Mutating a minibinder against 8-oxo-dGTP diphosphatase

The target was 8-oxo-dGTP diphosphatase from Alphaproteobacteria.

Target sequence: MTSITPLPTILVAAVALVDDDNRVLIAQRPEGKSLAGLWEFPGGKVETGETPEVALIRELKEELAIDVTEACLAPFTFASHCYENFHLLMPLYVCRRWNGIPRPTEGQTLKWVRAARLGDYDMPPADVPLIAMLRDLL

Starting binder sequence: SEYSEEVQILLALISQNYERLASGRLSPRQREQAEETLSRAKKYLKENYGFTDEEFEEIRRRAEAAAAR

The two are predicted to dock like this:
Amino acid sequence: MTSITPLPTILVAAVALVDDDNRVLIAQRPEGKSLAGLWEFPGGKVETGETPEVALIRELKEELAIDVTEACLAPFTFASHCYENFHLLMPLYVCRRWNGIPRPTEGQTLKWVRAARLGDYDMPPADVPLIAMLRDLL
Amino acid sequence: SEYSEEVQILLALISQNYERLASGRLSPRQREQAEETLSRAKKYLKENYGFTDEEFEEIRRRAEAAAAR
């Protein structure tokens, strides 16, 4: 059961941006960041007073310079993973429409990848189960 | 709102996946994955927030009615 000091839960919203060829955008962290070298879905921590959708809209503008409306963010599934010092809860949304062309604004490397090929990329443990679900969706 | 962000997220996922299941558009594998997402989200809410199966059935009924429109 839980310890006398329960792990804090960190809420992170993530999105699968799906293009017209059913490719998914993944981003590789730049050197000097935690988990450098791993690939992940775009997104970020949900801040106090934000919904996950608002957090995604903010993060997509900051990280990729694209504009997304809340109506275009469809809840799909989630990851729940216990790390050593925290519990991650990460809803994954699907988004097929945005304004602008995704650009790496924070030194990340971007790649459009067919869902069947996502398993070729090193991803954080929490993200790995989401790959199978995207393969079944796309 | 009356629910935490965590609860609101999981309730939205449950509703959306019930709608997906009711759509009649899912392949067998997509149905299995939607059911897995539902099972995991419901378990989380039951264990951490005391939700009941009857509450989830009410969400299912509403989602099925919405999909029929």

None of these binders was made or assayed; all structures and binding outcomes are computed predictions.

1. The predicted effect of Asn17→Phe/Glu36→Gln/Arg40→Ile on binding was negative. In the starting binder, Asn17 on helix 1 hydrogen-bonded to the backbone of target Phe76. On helix 2, Glu36 lay against target Met133, while Arg40 rested on target Phe78 and bonded to its backbone. Phenylalanine and isoleucine side chains cannot form such bonds, which may explain why the mutant had no reliable placement. The starting sequence remained the working design.

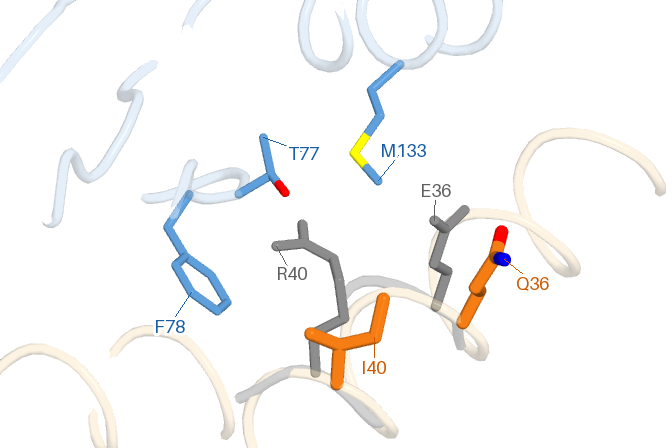
Arg40→Ile and Glu36→Gln overlaid on the earlier pose, with old side chains gray, new ones orange, and target Thr77, Phe78 and Met133 blue. Dashes in these pictures mark polar contacts in a single prediction; only those that persist from model to model count as bonds in the text.

2. Here Arg29→Pro/Ala67→Val kept predicted binding about steady. Binder Arg29 on helix 2 had formed a salt bridge with target Asp136, which proline only grazed. Position 67 on helix 3 had no lasting contact with the target in either form. The salt bridge therefore seemed dispensable, but neither mutation was kept.

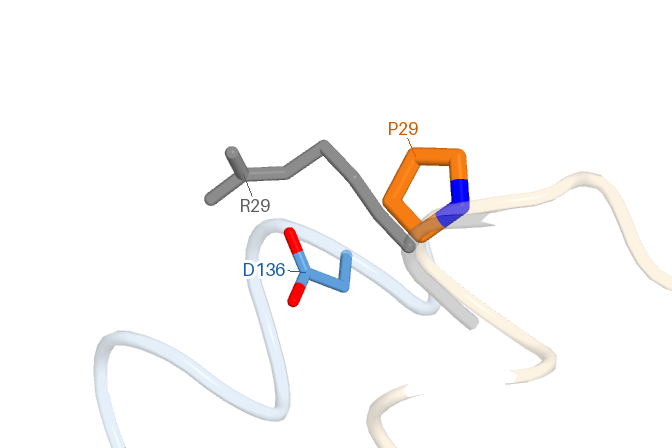
Arg29→Pro beside target Asp136.

3. The modelled consequence of Glu5→Tyr/Arg29→Met was weakened binding. Binder Glu5 on helix 1 had brushed target Leu11, Glu50, Thr51 and Pro52, and the mutant, which was dropped, had no well-defined bound position. Since losing the Arg29 salt bridge had been tolerated in mutant 2, the bulky tyrosine was the likelier cause, though it was not tested alone.

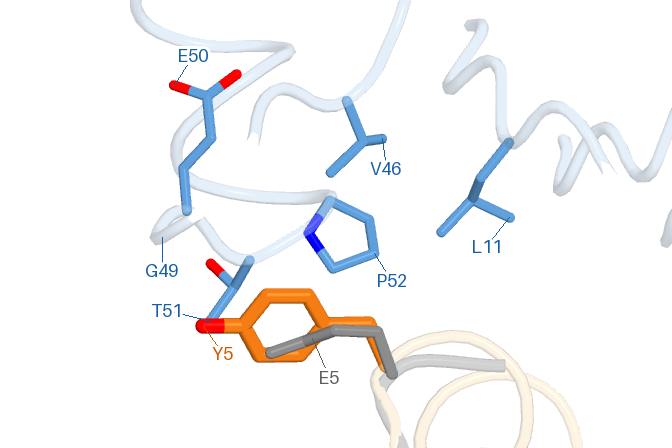
Glu5→Tyr near target Leu11, Glu50, Thr51 and Pro52.

4. The Glu36→Lys change seemed to hurt predicted binding. Binder Glu36 had leaned on target Met133, and with lysine the docking became uncertain. Reversing the charge one helical turn from the binder's own Arg40 may have been unfavorable, but the Met133 contact alone did not explain the result. Glutamate stayed.

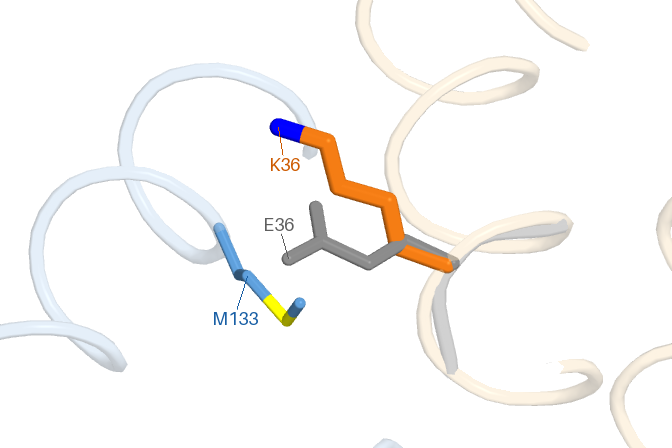
Glu36→Lys overlaid on the earlier pose, next to target Met133.

5. With Glu5→Arg applied, binding to the target was predicted to be reduced. Glutamate's light touch near target Leu11 and Glu50 gave way to a complex that could not be modelled with confidence. A positive charge might have been expected to suit the acidic target loop holding Glu47 and Glu50, so arginine was perhaps too long for the site. The working design was unchanged.

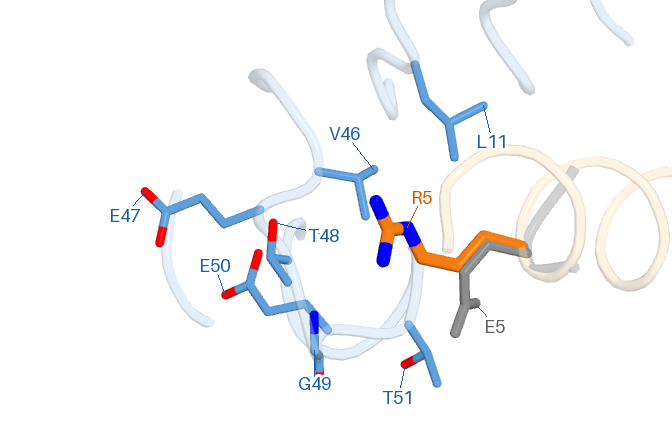
Glu5→Arg overlaid on the earlier pose, near target Leu11, Glu47 and Glu50.

6. The computed effect of Leu13→Trp/Gln30→Glu/Arg40→Ile on binding was negative. Binder Leu13 on helix 1 had covered the target strand from Pro75 to Phe78, and Gln30 on helix 2 had hydrogen-bonded to the backbone of target Asp136 and Leu137. The mutant found no settled position and was discarded. Tryptophan may have crowded the strand, while the other mutations removed hydrogen-bond donors, including the arginine at target Phe78.

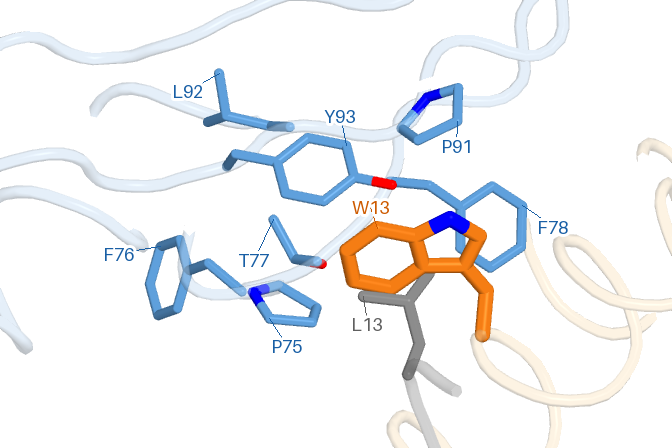
Leu13→Trp with target Pro75 through Phe78 and Pro91 through Tyr93.

7. Here Glu5→Gln/Ala12→Gly raised predicted binding greatly. Where glutamate had only skimmed the surface, binder Gln5 settled against target Leu11 and hydrogen-bonded to the backbone of target Glu47 and Glu50. Glutamine is about the size of glutamate but is neutral and can donate hydrogen bonds, which plausibly suited this acidic loop without the bulk of tyrosine or arginine. Position 12 on helix 1 made no stable contact before or after, although a contribution from glycine could not be excluded. Binder Glu36 lost its contact with target Met133. This mutant became the working design.

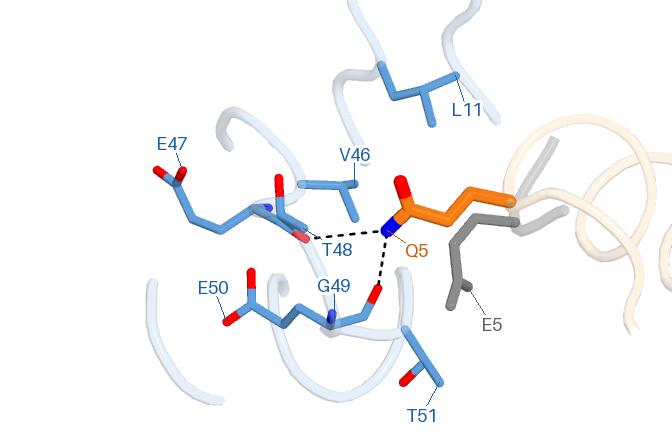
Glu5→Gln with target Leu11 and the stretch from Val46 to Thr51.

8. The predicted consequence of Glu6→Asp/Gln33→Leu was weakened binding. Binder Glu6 on helix 1 had hydrogen-bonded to target Thr9 and touched Leu89; the shorter aspartate merely rested against Thr9. On helix 2, Leu33 extended glutamine's contact with target Met133 to Phe76, Asp136 and Leu137. Binder Leu10, Arg40 and Tyr44 also gained contacts, but Leu13 left target Pro75 and Phe76, and Asn17 lost its backbone bond. The losses apparently outweighed the gains, and the pair was set aside.

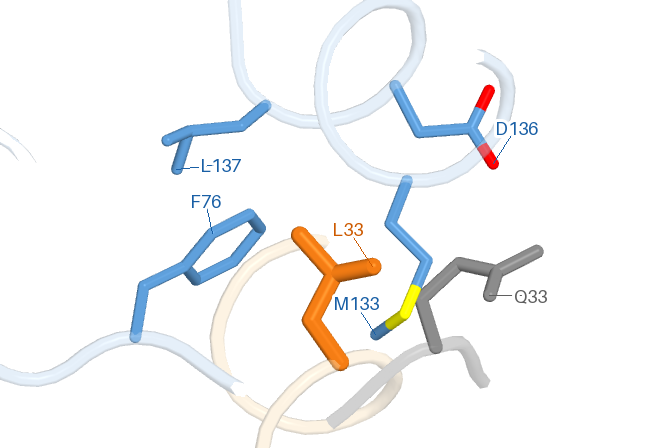
Gln33→Leu among target Phe76, Met133, Asp136 and Leu137.

9. The Gln16→Met/Gln30→Leu change seemed to hurt binding in the model. Binder Met16 on helix 1 lay against target Pro75, as glutamine had. Leu30 touched target Leu137 but could not reproduce the backbone bonds of Gln30. Binder Arg40 gained a bond to target Thr77, while Leu13 and Asn17 both lost hold of target Phe76. Giving up backbone hydrogen bonds for nonpolar contact appeared to be a poor trade here, and it was not adopted.

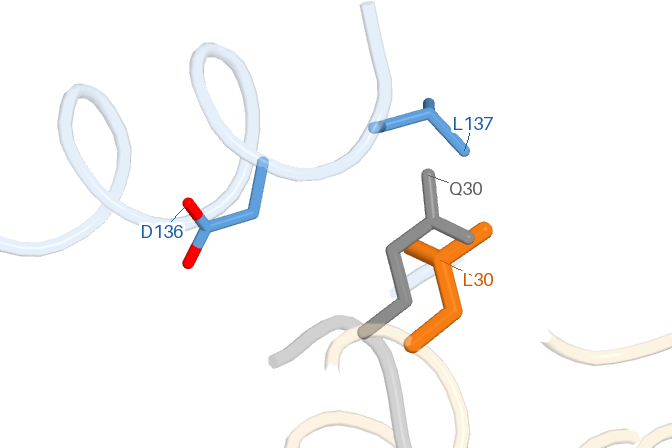
Gln30→Leu beside target Asp136 and Leu137.

10. With Glu6→Gln/Arg40→Tyr applied, computed binding was sharply reduced. The mutations altered the binder residues that hydrogen-bonded to target Thr9 and the Phe78 backbone, and no dependable complex emerged. A rigid tyrosine ring probably could not reach the strand backbone as flexible arginine did, though the change at position 6 may have shared the blame. Both were rejected.

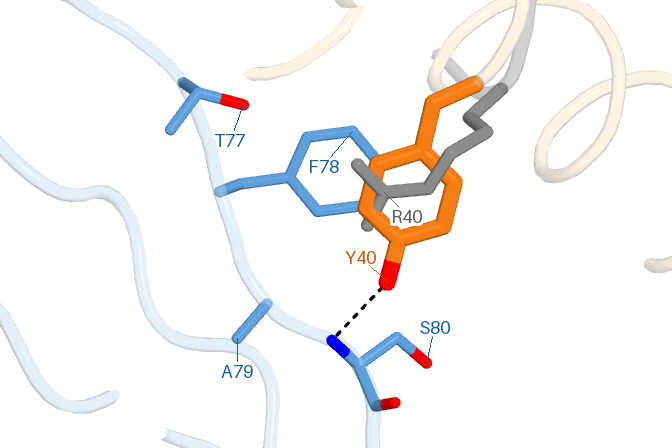
Arg40→Tyr along target Thr77, Phe78, Ala79 and Ser80.

11. The modelled effect of Leu13→Gln/Arg20→His/Gln33→Asn on binding was negative. Binder Gln13 bonded to the backbone of target Thr77 but no longer covered Pro75 and Phe76. Further along helix 1, His20 lost arginine's contact with target Phe76, and Asn17 lost its bond there. Binder Asn33 stayed on target Met133 and added a bond to Asp136, while Gln30 released the backbone of target Leu137. The new polar bonds seemingly did not repay these losses, so the working design stood.

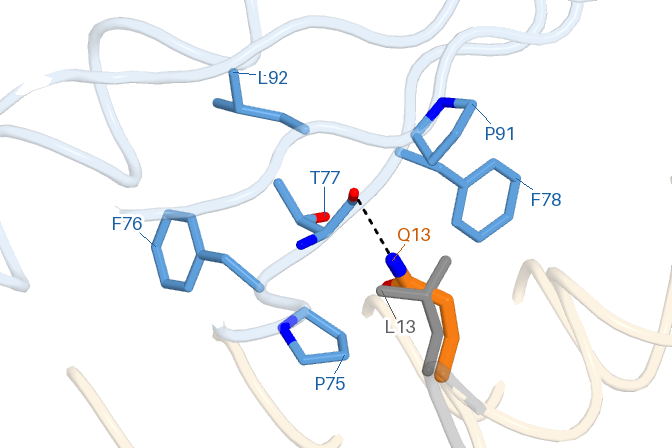
Leu13→Gln with target Pro75 through Phe78, Pro91 and Leu92.

12. Here Glu6→Ile/Gln30→Met/Arg40→Asp lowered predicted binding severely. The original side chains had hydrogen-bonded to target Thr9 and to the backbone of Asp136, Leu137 and Phe78. Replacing them with two nonpolar residues and a short acid probably removed anchors across the whole interface. The mutant could not be placed reliably and was abandoned.

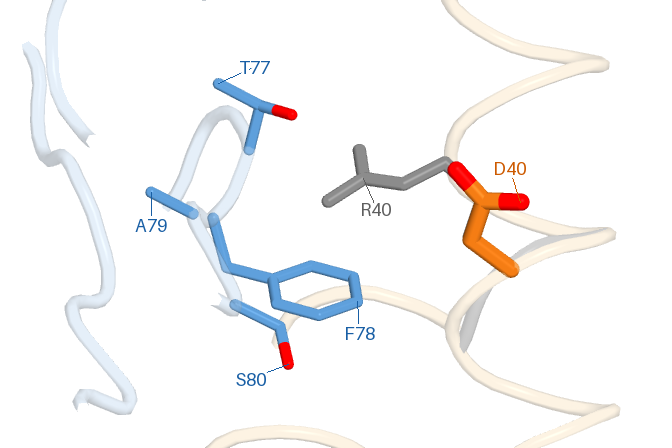
Arg40→Asp overlaid on the earlier pose, along target Thr77 through Ser80.

13. The computed consequence of Leu13→Ile/Arg29→Val/Gln33→Leu was strengthened binding. Binder Ile13 kept target Thr77 and Phe78 while giving up Pro75 and Phe76, and Val29 touched target Asp136 without a salt bridge. Leu33 again spread over target Phe76, Met133, Asp136 and Leu137. Binder Arg40 took over from Thr37 in bonding to target Thr77, and Gln30 lost its bond to target Asp136. Leucine's fit to a largely hydrophobic patch was a plausible source of the gain, which would suggest that Asp6 had held back mutant 8, but no mutant isolated it. All three mutations entered the working design.

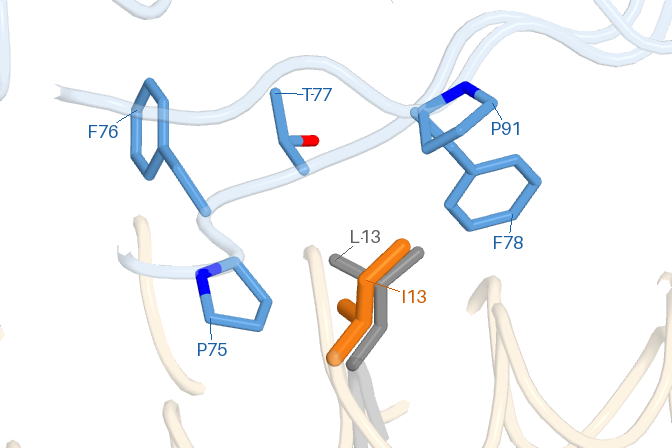
Leu13→Ile with target Pro75 through Phe78 and Pro91.

14. The Gln16→Leu/Ala41→Phe/Tyr44→Met change seemed to hurt predicted binding badly. Binder Gln16 had touched target Pro75, while on helix 2 Ala41 had sat against target Phe78 and Tyr44 against target His87 and Leu89. The mutant had no convincing bound arrangement and was not retained. A phenyl ring in the space of a methyl group may have collided with Phe78, although the other mutations could also have contributed.

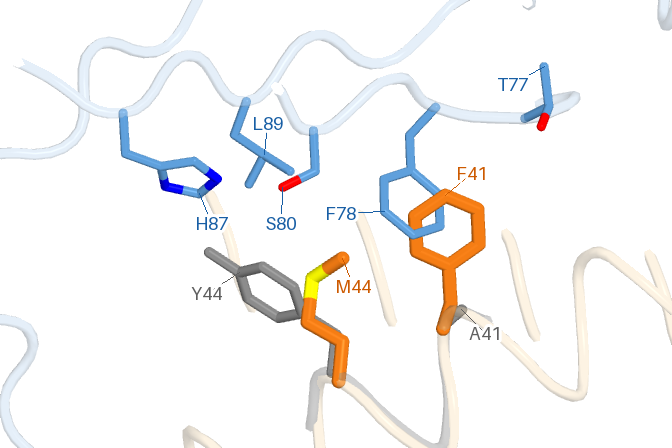
Ala41→Phe and Tyr44→Met overlaid on the earlier pose, near target Phe78, Ser80, His87 and Leu89.

15. With Ile9→Trp applied, binding to the target was predicted to be enhanced. Binder Ile9 on helix 1 had contacted target Leu11, Pro52 and Pro91. Tryptophan kept both prolines, exchanged Leu11 for Phe78 and hydrogen-bonded to target Tyr93. Its broad ring and NH donor apparently suited this nonpolar site with a hydroxyl close by. The binder also shifted: Leu10 reached target Leu89, Ile13 moved from target Thr77 and Phe78 to Pro75, and Gln16 went from resting on Pro75 to bonding with its backbone. Trp9 joined the working design.

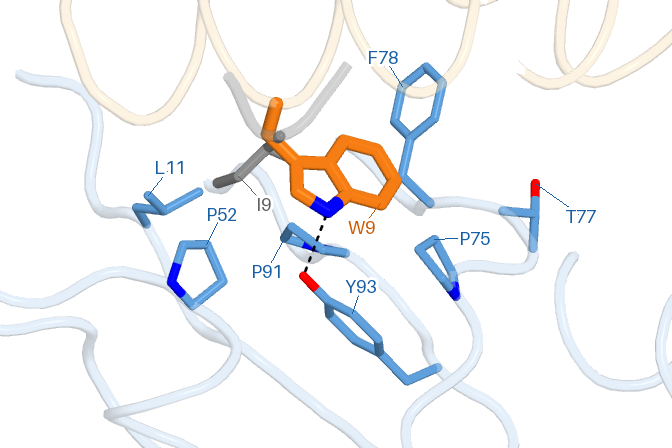
Ile9→Trp among target Leu11, Pro52, Phe78, Pro91 and Tyr93.

16. The predicted effect of Tyr44→Asn on binding was negative. In the working design, Tyr44 lay across target Ser80 and Leu89. Asparagine formed a hydrogen bond to Ser80 but lost that packing, suggesting that the ring's surface was worth more than a small polar contact. Tyrosine was kept.

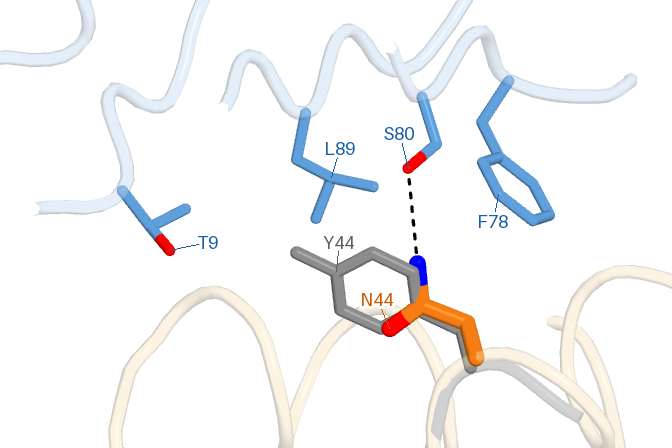
Tyr44→Asn near target Thr9, Phe78, Ser80 and Leu89.

17. Here Ala41→Met lowered modelled binding drastically. Binder Ala41 had fitted against target Phe78, and methionine left the binder without a clear placement. Hydrophobicity alone was evidently not enough. Consistent with mutant 14, this single mutation suggested that helix 2 passed too close to Phe78 to admit a large side chain. Alanine remained.

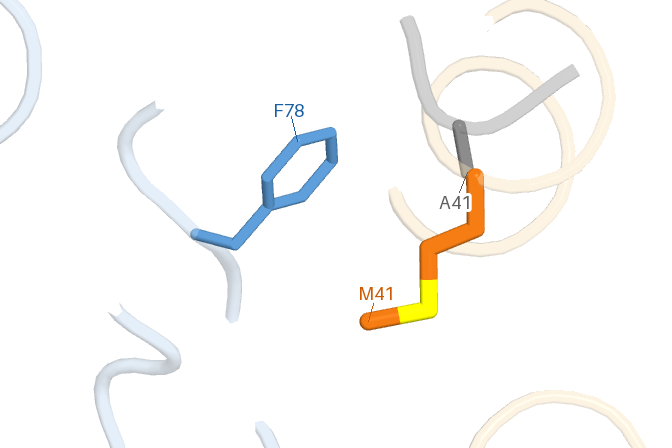
Ala41→Met facing target Phe78.

18. The predicted consequence of Trp9→Met/Leu10→Glu was greatly weakened binding. Methionine could supply neither the ring of binder Trp9 nor its bond to target Tyr93. Next to it on helix 1, glutamate put a charge where Leu10 had met the nonpolar target residues Phe78 and Leu89. Either change could account for the lack of a well-defined complex, and neither was carried forward.

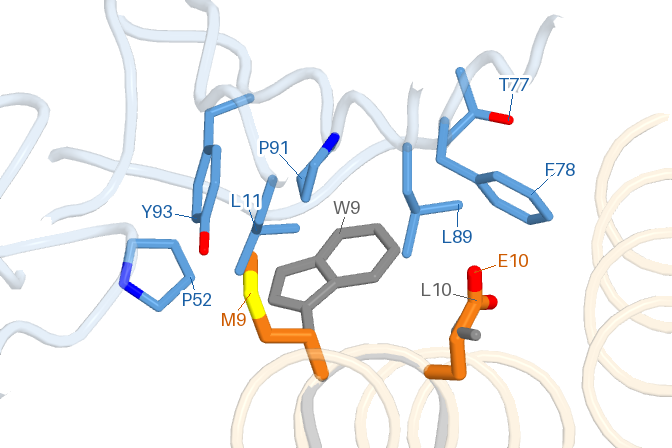
Trp9→Met and Leu10→Glu overlaid on the earlier pose, near target Pro52, Phe78, Leu89, Pro91 and Tyr93.

The best design was mutant 15, which carried Glu5→Gln/Ile9→Trp/Ala12→Gly/Leu13→Ile/Arg29→Val/Gln33→Leu. It was predicted to bind far better than the start, with a confidently modelled interface.

Final binder sequence: SEYSQEVQWLLGIISQNYERLASGRLSPVQRELAEETLSRAKKYLKENYGFTDEEFEEIRRRAEAAAAR

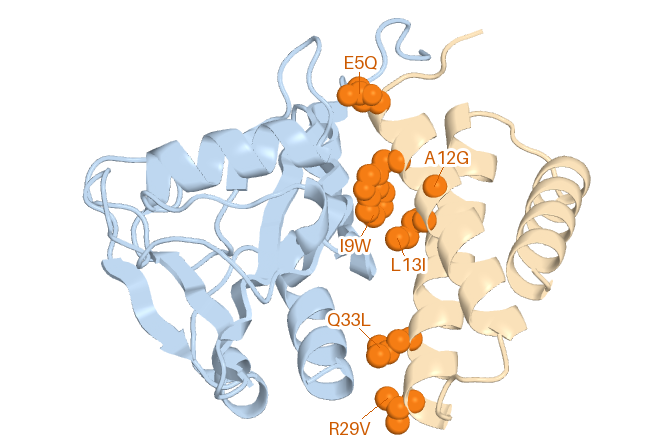
The whole final complex, with the target pale blue, the binder pale orange and side chains that differ from the start as orange spheres.

Against this target, the predictions favored a hydrophobic core around target Phe78, built from binder Trp9, Leu10, Thr37, Arg40 and Ala41. Position 9 benefited from a large aromatic that could also bond to target Tyr93, whereas position 41 appeared to need a small side chain. Around the core, the best design placed nonpolar Ile13 on target Pro75, Leu33 on the target patch of Phe76, Met133 and Leu137, and the Tyr44 ring on target Ser80 and Leu89.

The predictions also favored polar side chains that reached the target backbone: binder Gln5 at Glu50, Gln16 at Pro75 and Arg40 at Phe78, although the evidence for each came from combined mutations. Every mutant that replaced binder Arg40 or Glu6 fared worse, while the salt bridge at position 29 was expendable. The changes to avoid, by these predictions, were bulk at position 41, arginine at 5, lysine at 36 and a small polar residue at 44, and probably also tyrosine at 5 and a charge at 10.